Engineer: The target is a polyketide cyclase from the Terrabacteria group.

Target sequence: MSAHFQHSQVIDRPVADVFHFFAHEHVRNHPRWDPDIQLEQISAGAIGVGTMIRRRNSRSGTPVDGTMEVVEYEPNKAMAMVIHDGPVEMFGRTTFESISENQTSLTTFIEIPSLDESADKSFLLSRLERSGQKRKQLMETEIKEK

Starting minibinder: MRISRMSREELARYLDRVARYLRRRVEREGLTPDVRSKIRWFLAAVRAFESGDMFFAKAFLSAVLR

Predicted complex (target, then binder):
Amino acid sequence: MSAHFQHSQVIDRPVADVFHFFAHEHVRNHPRWDPDIQLEQISAGAIGVGTMIRRRNSRSGTPVDGTMEVVEYEPNKAMAMVIHDGPVEMFGRTTFESISENQTSLTTFIEIPSLDESADKSFLLSRLERSGQKRKQLMETEIKEK
Amino acid sequence: MRISRMSREELARYLDRVARYLRRRVEREGLTPDVRSKIRWFLAAVRAFESGDMFFAKAFLSAVLR
């Protein structure tokens, strides 16, 4: 079984606005909740299935160049990407569920096929928690309640 | 032993083994594109290991050995 893990958070904002911030504006906003990641869209047009993004990951002190391809884009429901950090392939899928008019459950699933379930995930999970808290703060600061 | 299961100490020893393997490849083959690529990702694994990111150290190292 490939290594995989999940992070969930509640954003106290409407689902359409959370999705727009996270998915539609992904290239602009991802580096704001994870400053070790820099992104540049290289395909034309608004984000959707087939969008290609150049990615640079500087988490280890030396940049690792890679790519992201959007493979699922369902407005207000889901976005999924195939991500490469150099030779390391990852699959990421984020889902959005309205809990109430001003509350969205945002769940991120990540799979890394090069490792299996026995890999210690603690370092990665703590990074996801930190970036998730920053993402929540940004969303709740910039998105207005209804 | 599967790379996913390695402790920090086991991984450090394994990184030393892979370094020696890559040195031997350079000596026998030179810096072919494949050897250069493996060295690049081995160095990424070492840097992740040094930063405490054992998960991505293992992920990069898996790519070297593929």

Analyst: All structures and outcomes here are computed, so each verdict reflects a predicted interface rather than a measurement.

Engineer: In the binder's third helix, Lys58 rests against target Leu115. What does p.Lys58Arg do?

Analyst: The mutant scores below the parent sequence, so lysine stays. The model cannot place this binder with confidence, which leaves no reliable contacts to explain the drop.

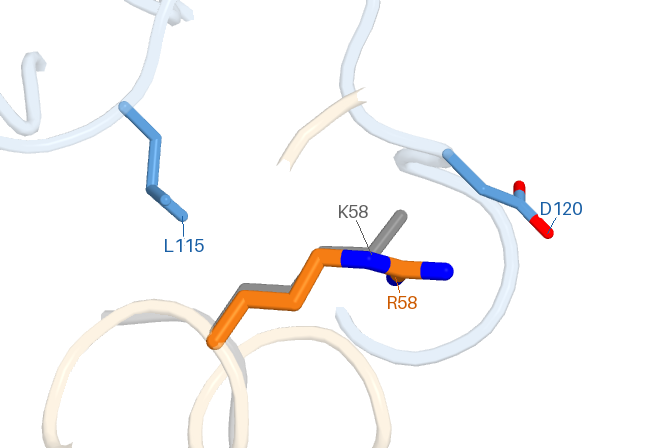
Binder mutation p.Lys58Arg with target Leu115 and Asp120, showing the old side chain in gray, the new one in orange and target residues in blue. Dashes in these pictures mark polar contacts in a single prediction; the text goes by what most predictions agree on, which may be fewer bonds.

Engineer: Arg47, in the binder's second helix, touches and hydrogen-bonds to target Thr62. What about p.Arg47Ser?

Analyst: Predicted affinity is about the same, and the mutation is not kept. Serine also bonds to Thr62 and touches target Ser60, suggesting that this loop needs no long, charged partner.

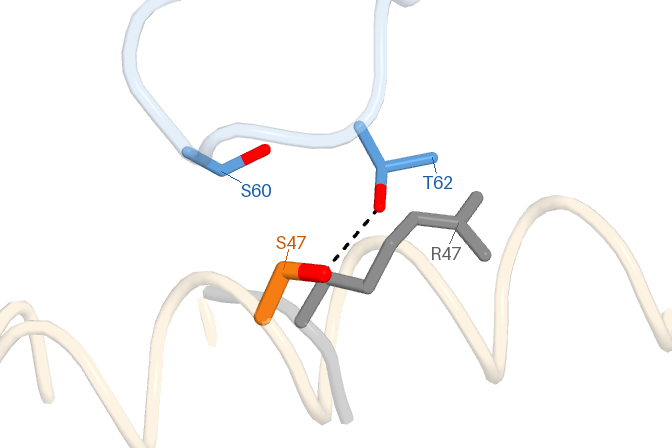
Mutation p.Arg47Ser with target Ser60 and Thr62.

Engineer: Binder Ala59, in the third helix, lies against target Val88 and Leu115. How does p.Ala59Ser fare?

Analyst: The modelled interaction gets weaker. Serine retains only Val88, and binder Phe56 loses target Met90 and Leu124. A hydroxyl probably suits these nonpolar surroundings poorly, and alanine stays.

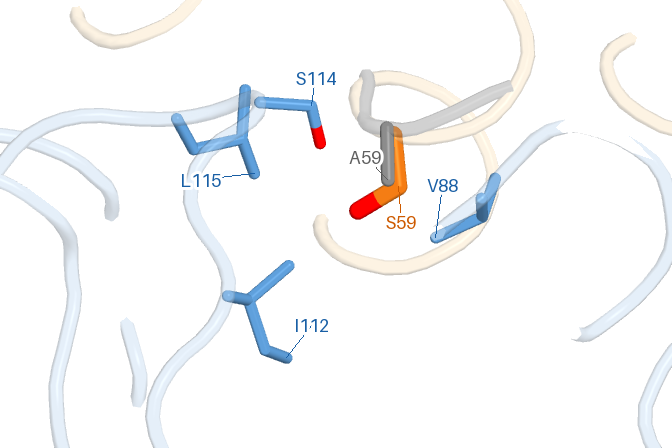
Mutation p.Ala59Ser with target Val88, Ile112, Ser114 and Leu115.

Engineer: Arg2, in a binder loop, forms a salt bridge with target Asp116. What happens with p.Arg2Tyr?

Analyst: This mutant is less likely to bind, by the model, and is set aside. Its placement on the target is too uncertain to pin the result on the salt bridge.

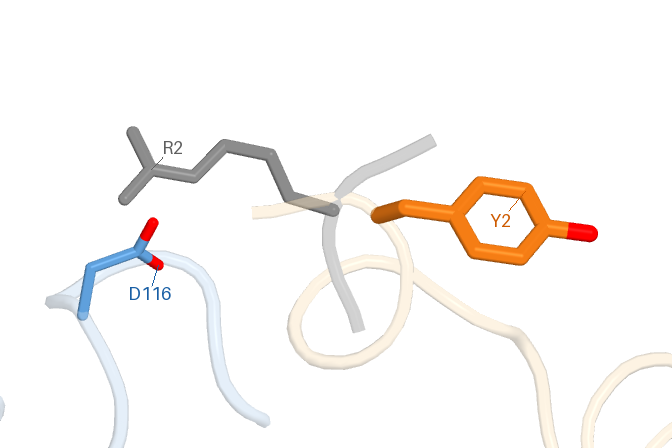
Mutation p.Arg2Tyr with target Asp116.

Engineer: Phe56, in the binder's third helix, contacts target Met90 and Leu124. And p.Phe56Gly?

Analyst: It scores level with the parent sequence, which stays as it is. Glycine makes no steady target contact, so the ring may contribute less than its contacts suggest.

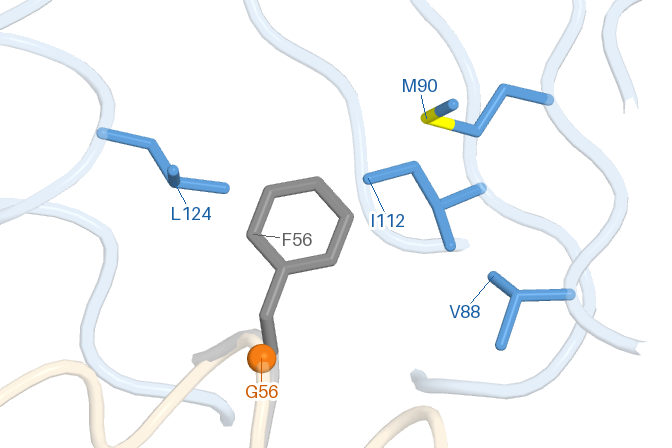
Mutation p.Phe56Gly with target Val88, Met90, Ile112 and Leu124.

Engineer: Further along that helix, binder Phe60 meets target Val64, Pro87 and Val88. What comes of p.Phe60Tyr?

Analyst: Predicted affinity is higher, and Tyr60 joins the parent sequence. The ring keeps those partners and adds target Asp85, with a hydrogen bond that probably explains the gain. Elsewhere, binder Asp53 gains a salt bridge to target Arg127, and binder Arg47 trades target Thr62 for Ser60.

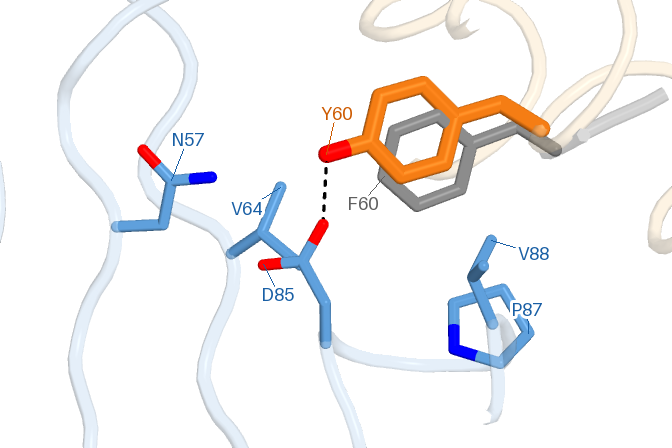
Mutation p.Phe60Tyr with target Val64, Asp85, Pro87 and Val88.

Engineer: Binder Phe55, also in the third helix, sits among target Ala3, Phe5, Ile112, Leu115, Ala119, Lys121 and Leu124. What does p.Phe55Tyr do?

Analyst: It scores far below the parent sequence and is dropped. Most of the ring's contacts persist, but binder Ser4 loses its hydrogen bond to the target Asp116 backbone, and binder Lys58 leaves Leu115. This largely hydrophobic pocket probably has trouble accommodating a hydroxyl.

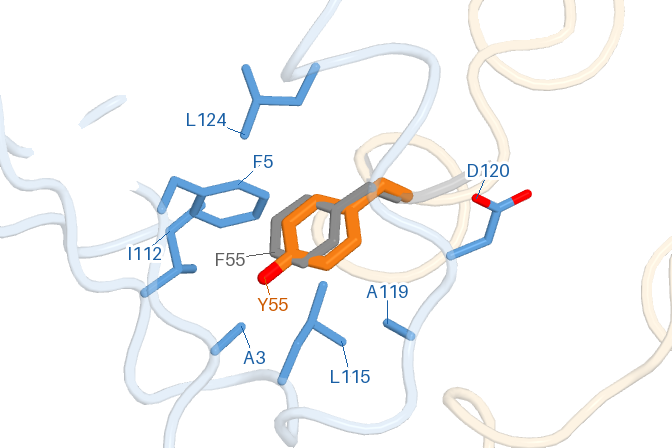
Mutation p.Phe55Tyr with target Ala3, Phe5, Ile112, Leu115 and Leu124.

Engineer: Ala48, in the binder's second helix, has no steady target contact. How about p.Ala48Tyr?

Analyst: The modelled interaction gets stronger, so Tyr48 is carried forward. It lies against target Arg59 and Ser60 and hydrogen-bonds to target Asn57, while binder Tyr60 gains a bond to the target Asp85 backbone. The larger side chain seems to span a gap that alanine cannot.

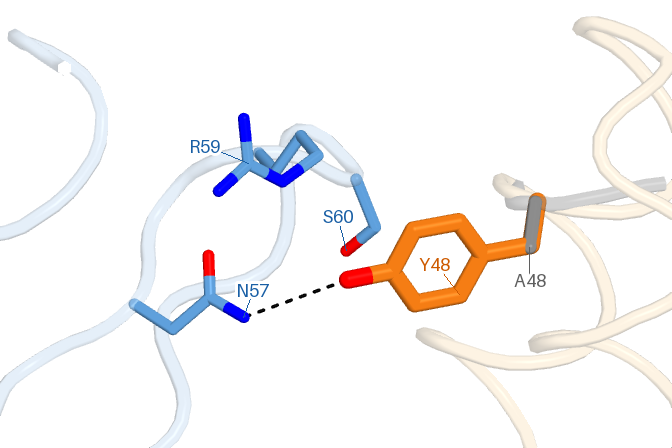
Mutation p.Ala48Tyr with target Asn57, Arg59 and Ser60.

Engineer: Binder Ala63, in the third helix, touches target Pro87. What follows from p.Ala63Leu?

Analyst: It is expected to reduce affinity, so alanine remains. Leucine adds target Val88 and Ser114, but binder Tyr60 loses its bond to the target Asp85 backbone. The extra bulk may shift how the helix sits.

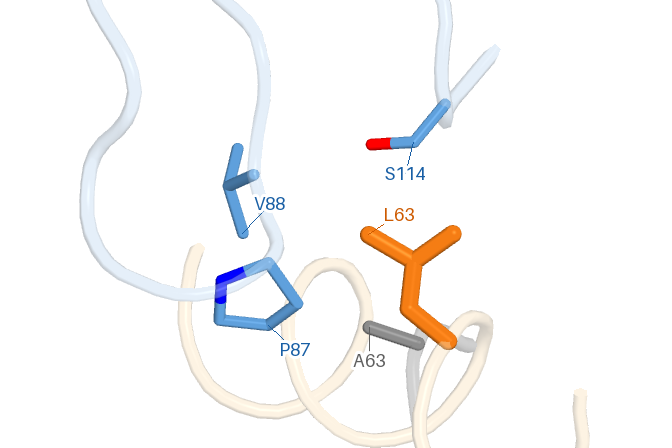
Mutation p.Ala63Leu with target Pro87, Val88 and Ser114.

Engineer: What about p.Phe55Asp, replacing the binder ring that sits among target Phe5, Ile112, Leu124 and their neighbors?

Analyst: Predicted affinity is much lower, and phenylalanine stays. Aspartate reaches only target Leu115 and Ala119, and the binder again loses the Ser4 hydrogen bond and the Lys58 contact. Placing a charge in a hydrophobic pocket while underfilling it is probably costly.

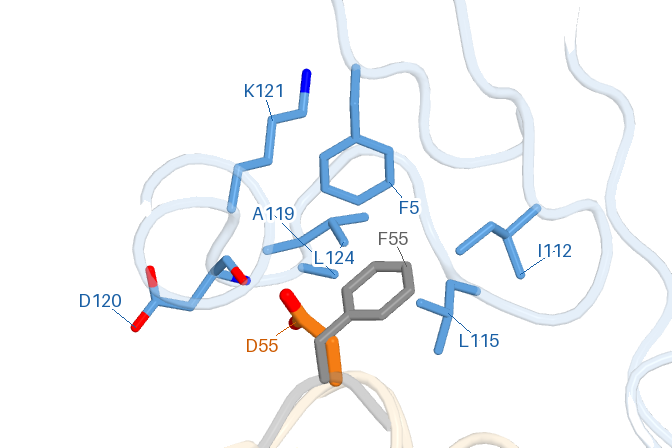
Mutation p.Phe55Asp with target Phe5, Ile112, Leu115, Ala119 and Leu124.

Engineer: Binder Phe56 now contacts target Met90, Ile112 and Leu124. How does p.Phe56Leu compare?

Analyst: It scores below the parent sequence and is discarded. Leucine only grazes target Arg127, and hydrogen bonds disappear from binder Tyr48 to target Asn57 and from binder Tyr60 to the target Asp85 backbone. Since glycine is tolerated in an earlier parent sequence, these indirect losses may matter more than the missing ring.

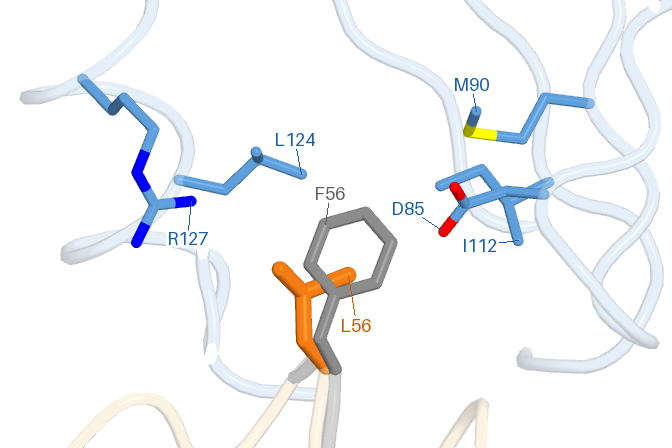
Mutation p.Phe56Leu with target Met90, Ile112, Leu124 and Arg127.

Engineer: Binder Arg47 currently leans on target Ser60. What does p.Arg47Asn change?

Analyst: Predicted affinity hardly moves, so arginine is retained. Asparagine keeps the contact and hydrogen-bonds to the Ser60 backbone and target Thr62. Those bonds may merely replace bonds to water.

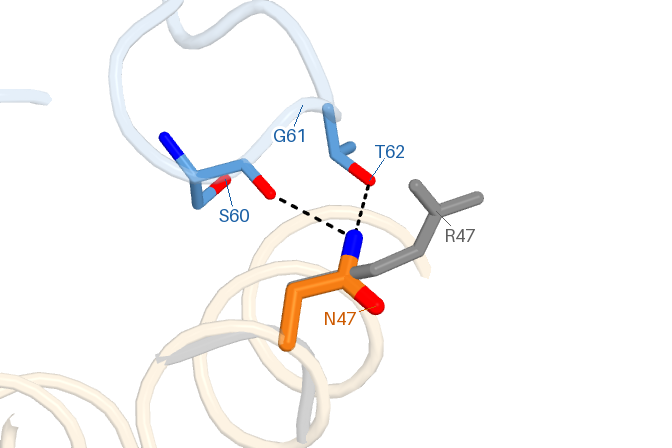
Mutation p.Arg47Asn with target Ser60, Gly61 and Thr62.

Engineer: Ser62, in the binder's third helix, just brushes target Ser114. And p.Ser62Asn?

Analyst: The modelled interaction is about as strong as before, and serine stays. Asparagine bonds to the Ser114 backbone, perhaps gaining only enough to offset its lost freedom of movement.

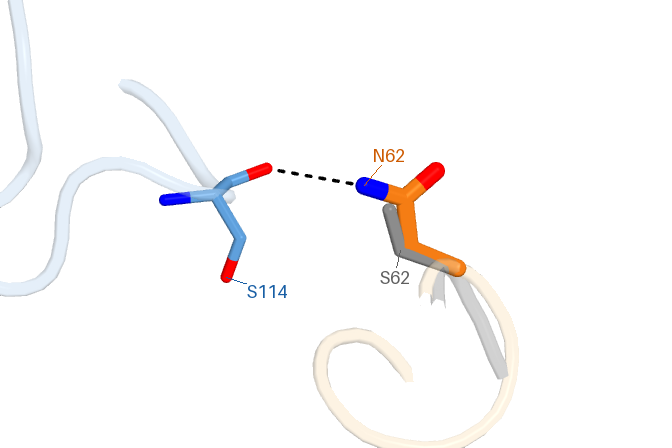
Mutation p.Ser62Asn with target Ser114.

Engineer: Binder Ala44, in the second helix, makes glancing contact with target Ser60, Thr62 and Val64. What happens with p.Ala44Ile?

Analyst: It is expected to enhance affinity, and Ile44 enters the parent sequence. Isoleucine settles against Thr62 and Val64, although binder Tyr60 gives up Val64. Its branched, nonpolar side chain probably covers this surface more fully than a methyl group does.

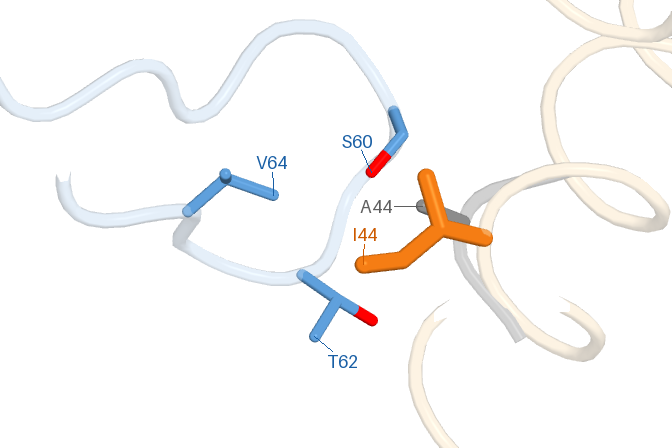
Mutation p.Ala44Ile with target Ser60, Thr62 and Val64.

Engineer: In the same helix, binder Ser51 scarcely reaches target Phe123. How does p.Ser51Gln do?

Analyst: The mutant is about equally likely to bind, by the model, and is not adopted. Glutamine hydrogen-bonds to the backbone of target Arg59 and Ser60, but the cost of shedding water may cancel the benefit.

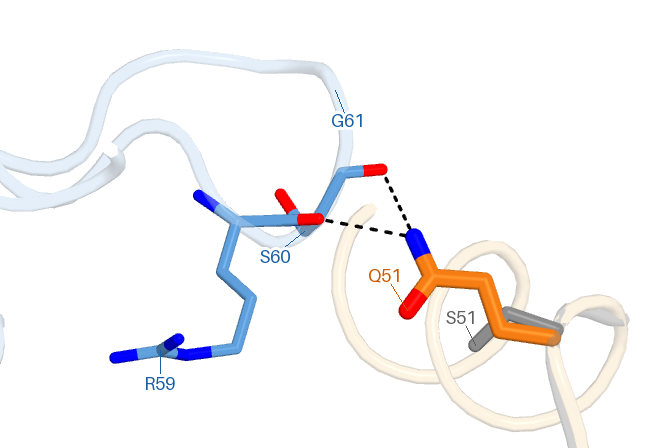
Mutation p.Ser51Gln with target Arg59, Ser60 and Gly61.

Engineer: Binder Ser62 lightly touches target Ser114 and Leu115. What about p.Ser62Val?

Analyst: It scores on a par with the parent sequence, so serine stays again. Valine rests on Ser114, while binder Arg5 loses target Ser118. As with asparagine, closer contact here seems to add little.

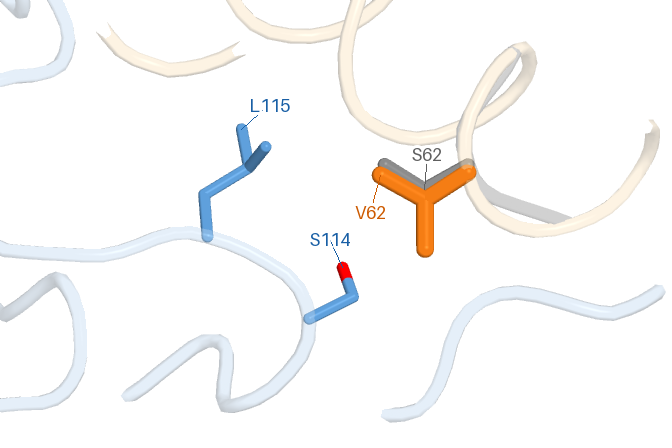
Mutation p.Ser62Val with target Ser114 and Leu115.

Engineer: Binder Phe55 still fills the pocket lined by target Ala3, Phe5, Ile112, Leu115, Ala119, Lys121 and Leu124. What does p.Phe55Leu do?

Analyst: Predicted affinity is essentially unchanged, and the parent sequence stands. Leucine keeps Phe5, Ile112, Leu115 and Leu124, though binder Phe56 loses Leu124. Taken with tyrosine and aspartate, this suggests that the pocket needs nonpolar bulk more than aromaticity.

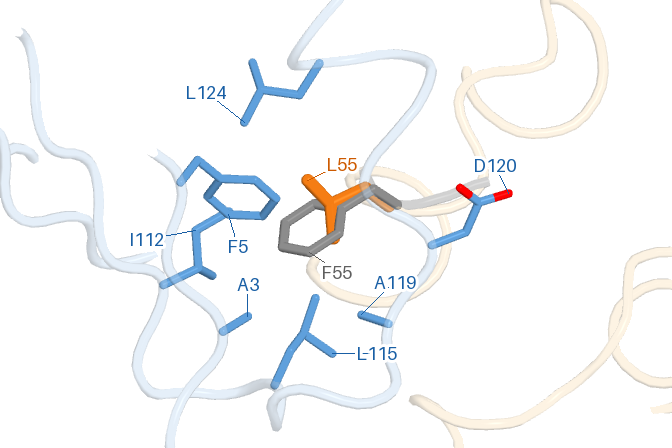
Mutation p.Phe55Leu with target Phe5, Ile112, Leu115 and Leu124.

Engineer: Binder Arg2 still has its salt bridge to target Asp116. How does p.Arg2Asn fare?

Analyst: The modelled interaction holds steady, and arginine stays. Asparagine hydrogen-bonds to Asp116, so a suitable neutral donor can apparently stand in for the charge.

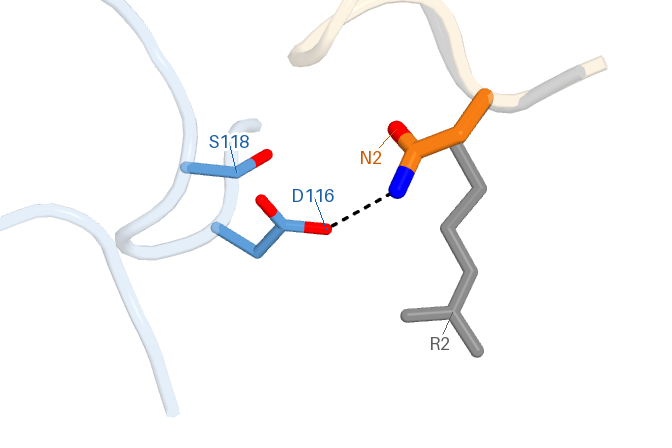
Mutation p.Arg2Asn with target Asp116 and Ser118.

Engineer: Leu43, in the binder's second helix, makes no lasting contact with the target. And p.Leu43Thr?

Analyst: It scores about the same as the parent sequence and is not kept. Threonine finds no steady partner either, probably because the position lies outside the interface.

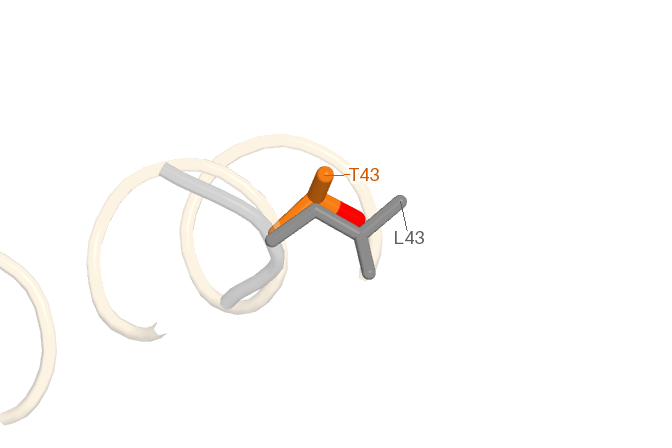
Mutation p.Leu43Thr, with no target residue near enough to be drawn.

Engineer: Which design comes out best overall?

Analyst: The one carrying p.Ala44Ile/p.Ala48Tyr/p.Phe60Tyr. It scores far above the starting binder, and its interface is predicted with confidence.

Final sequence: MRISRMSREELARYLDRVARYLRRRVEREGLTPDVRSKIRWFLIAVRYFESGDMFFAKAYLSAVLR

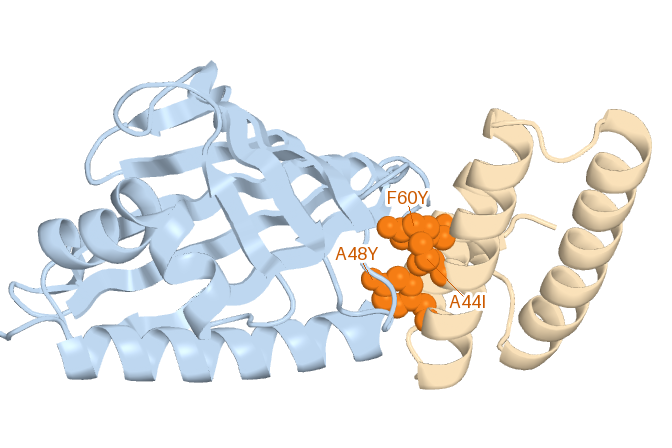
The whole final complex, with the target in pale blue, the binder in pale orange and side chains that differ from the start as orange spheres.

Engineer: What does this target want from a binder?

Analyst: The predictions favor a hydrophobic anchor at binder position 55, phenylalanine or leucine, among target Phe5, Ile112, Leu115 and Leu124. On the same helix, they favor small alanines at 59 and 63, facing target Val88 and Pro87, and a tyrosine at 60 that covers those residues while bonding to target Asp85. The second helix does better with longer reach: isoleucine at 44 against target Thr62 and Val64, and tyrosine at 48 against target Arg59 and Ser60. That tyrosine's bond to target Asn57 is absent from the final model, so its packing looks like the more dependable feature.

Arginine or asparagine at binder position 2 can partner target Asp116, while extra hydrogen bonds from 47, 51 and 62 bring no predicted gain. The predictions disfavor a hydroxyl or negative charge at 55, serine at 59, and leucine at 56 or 63. They also disfavor tyrosine at 2 and arginine at 58, for reasons the models leave open.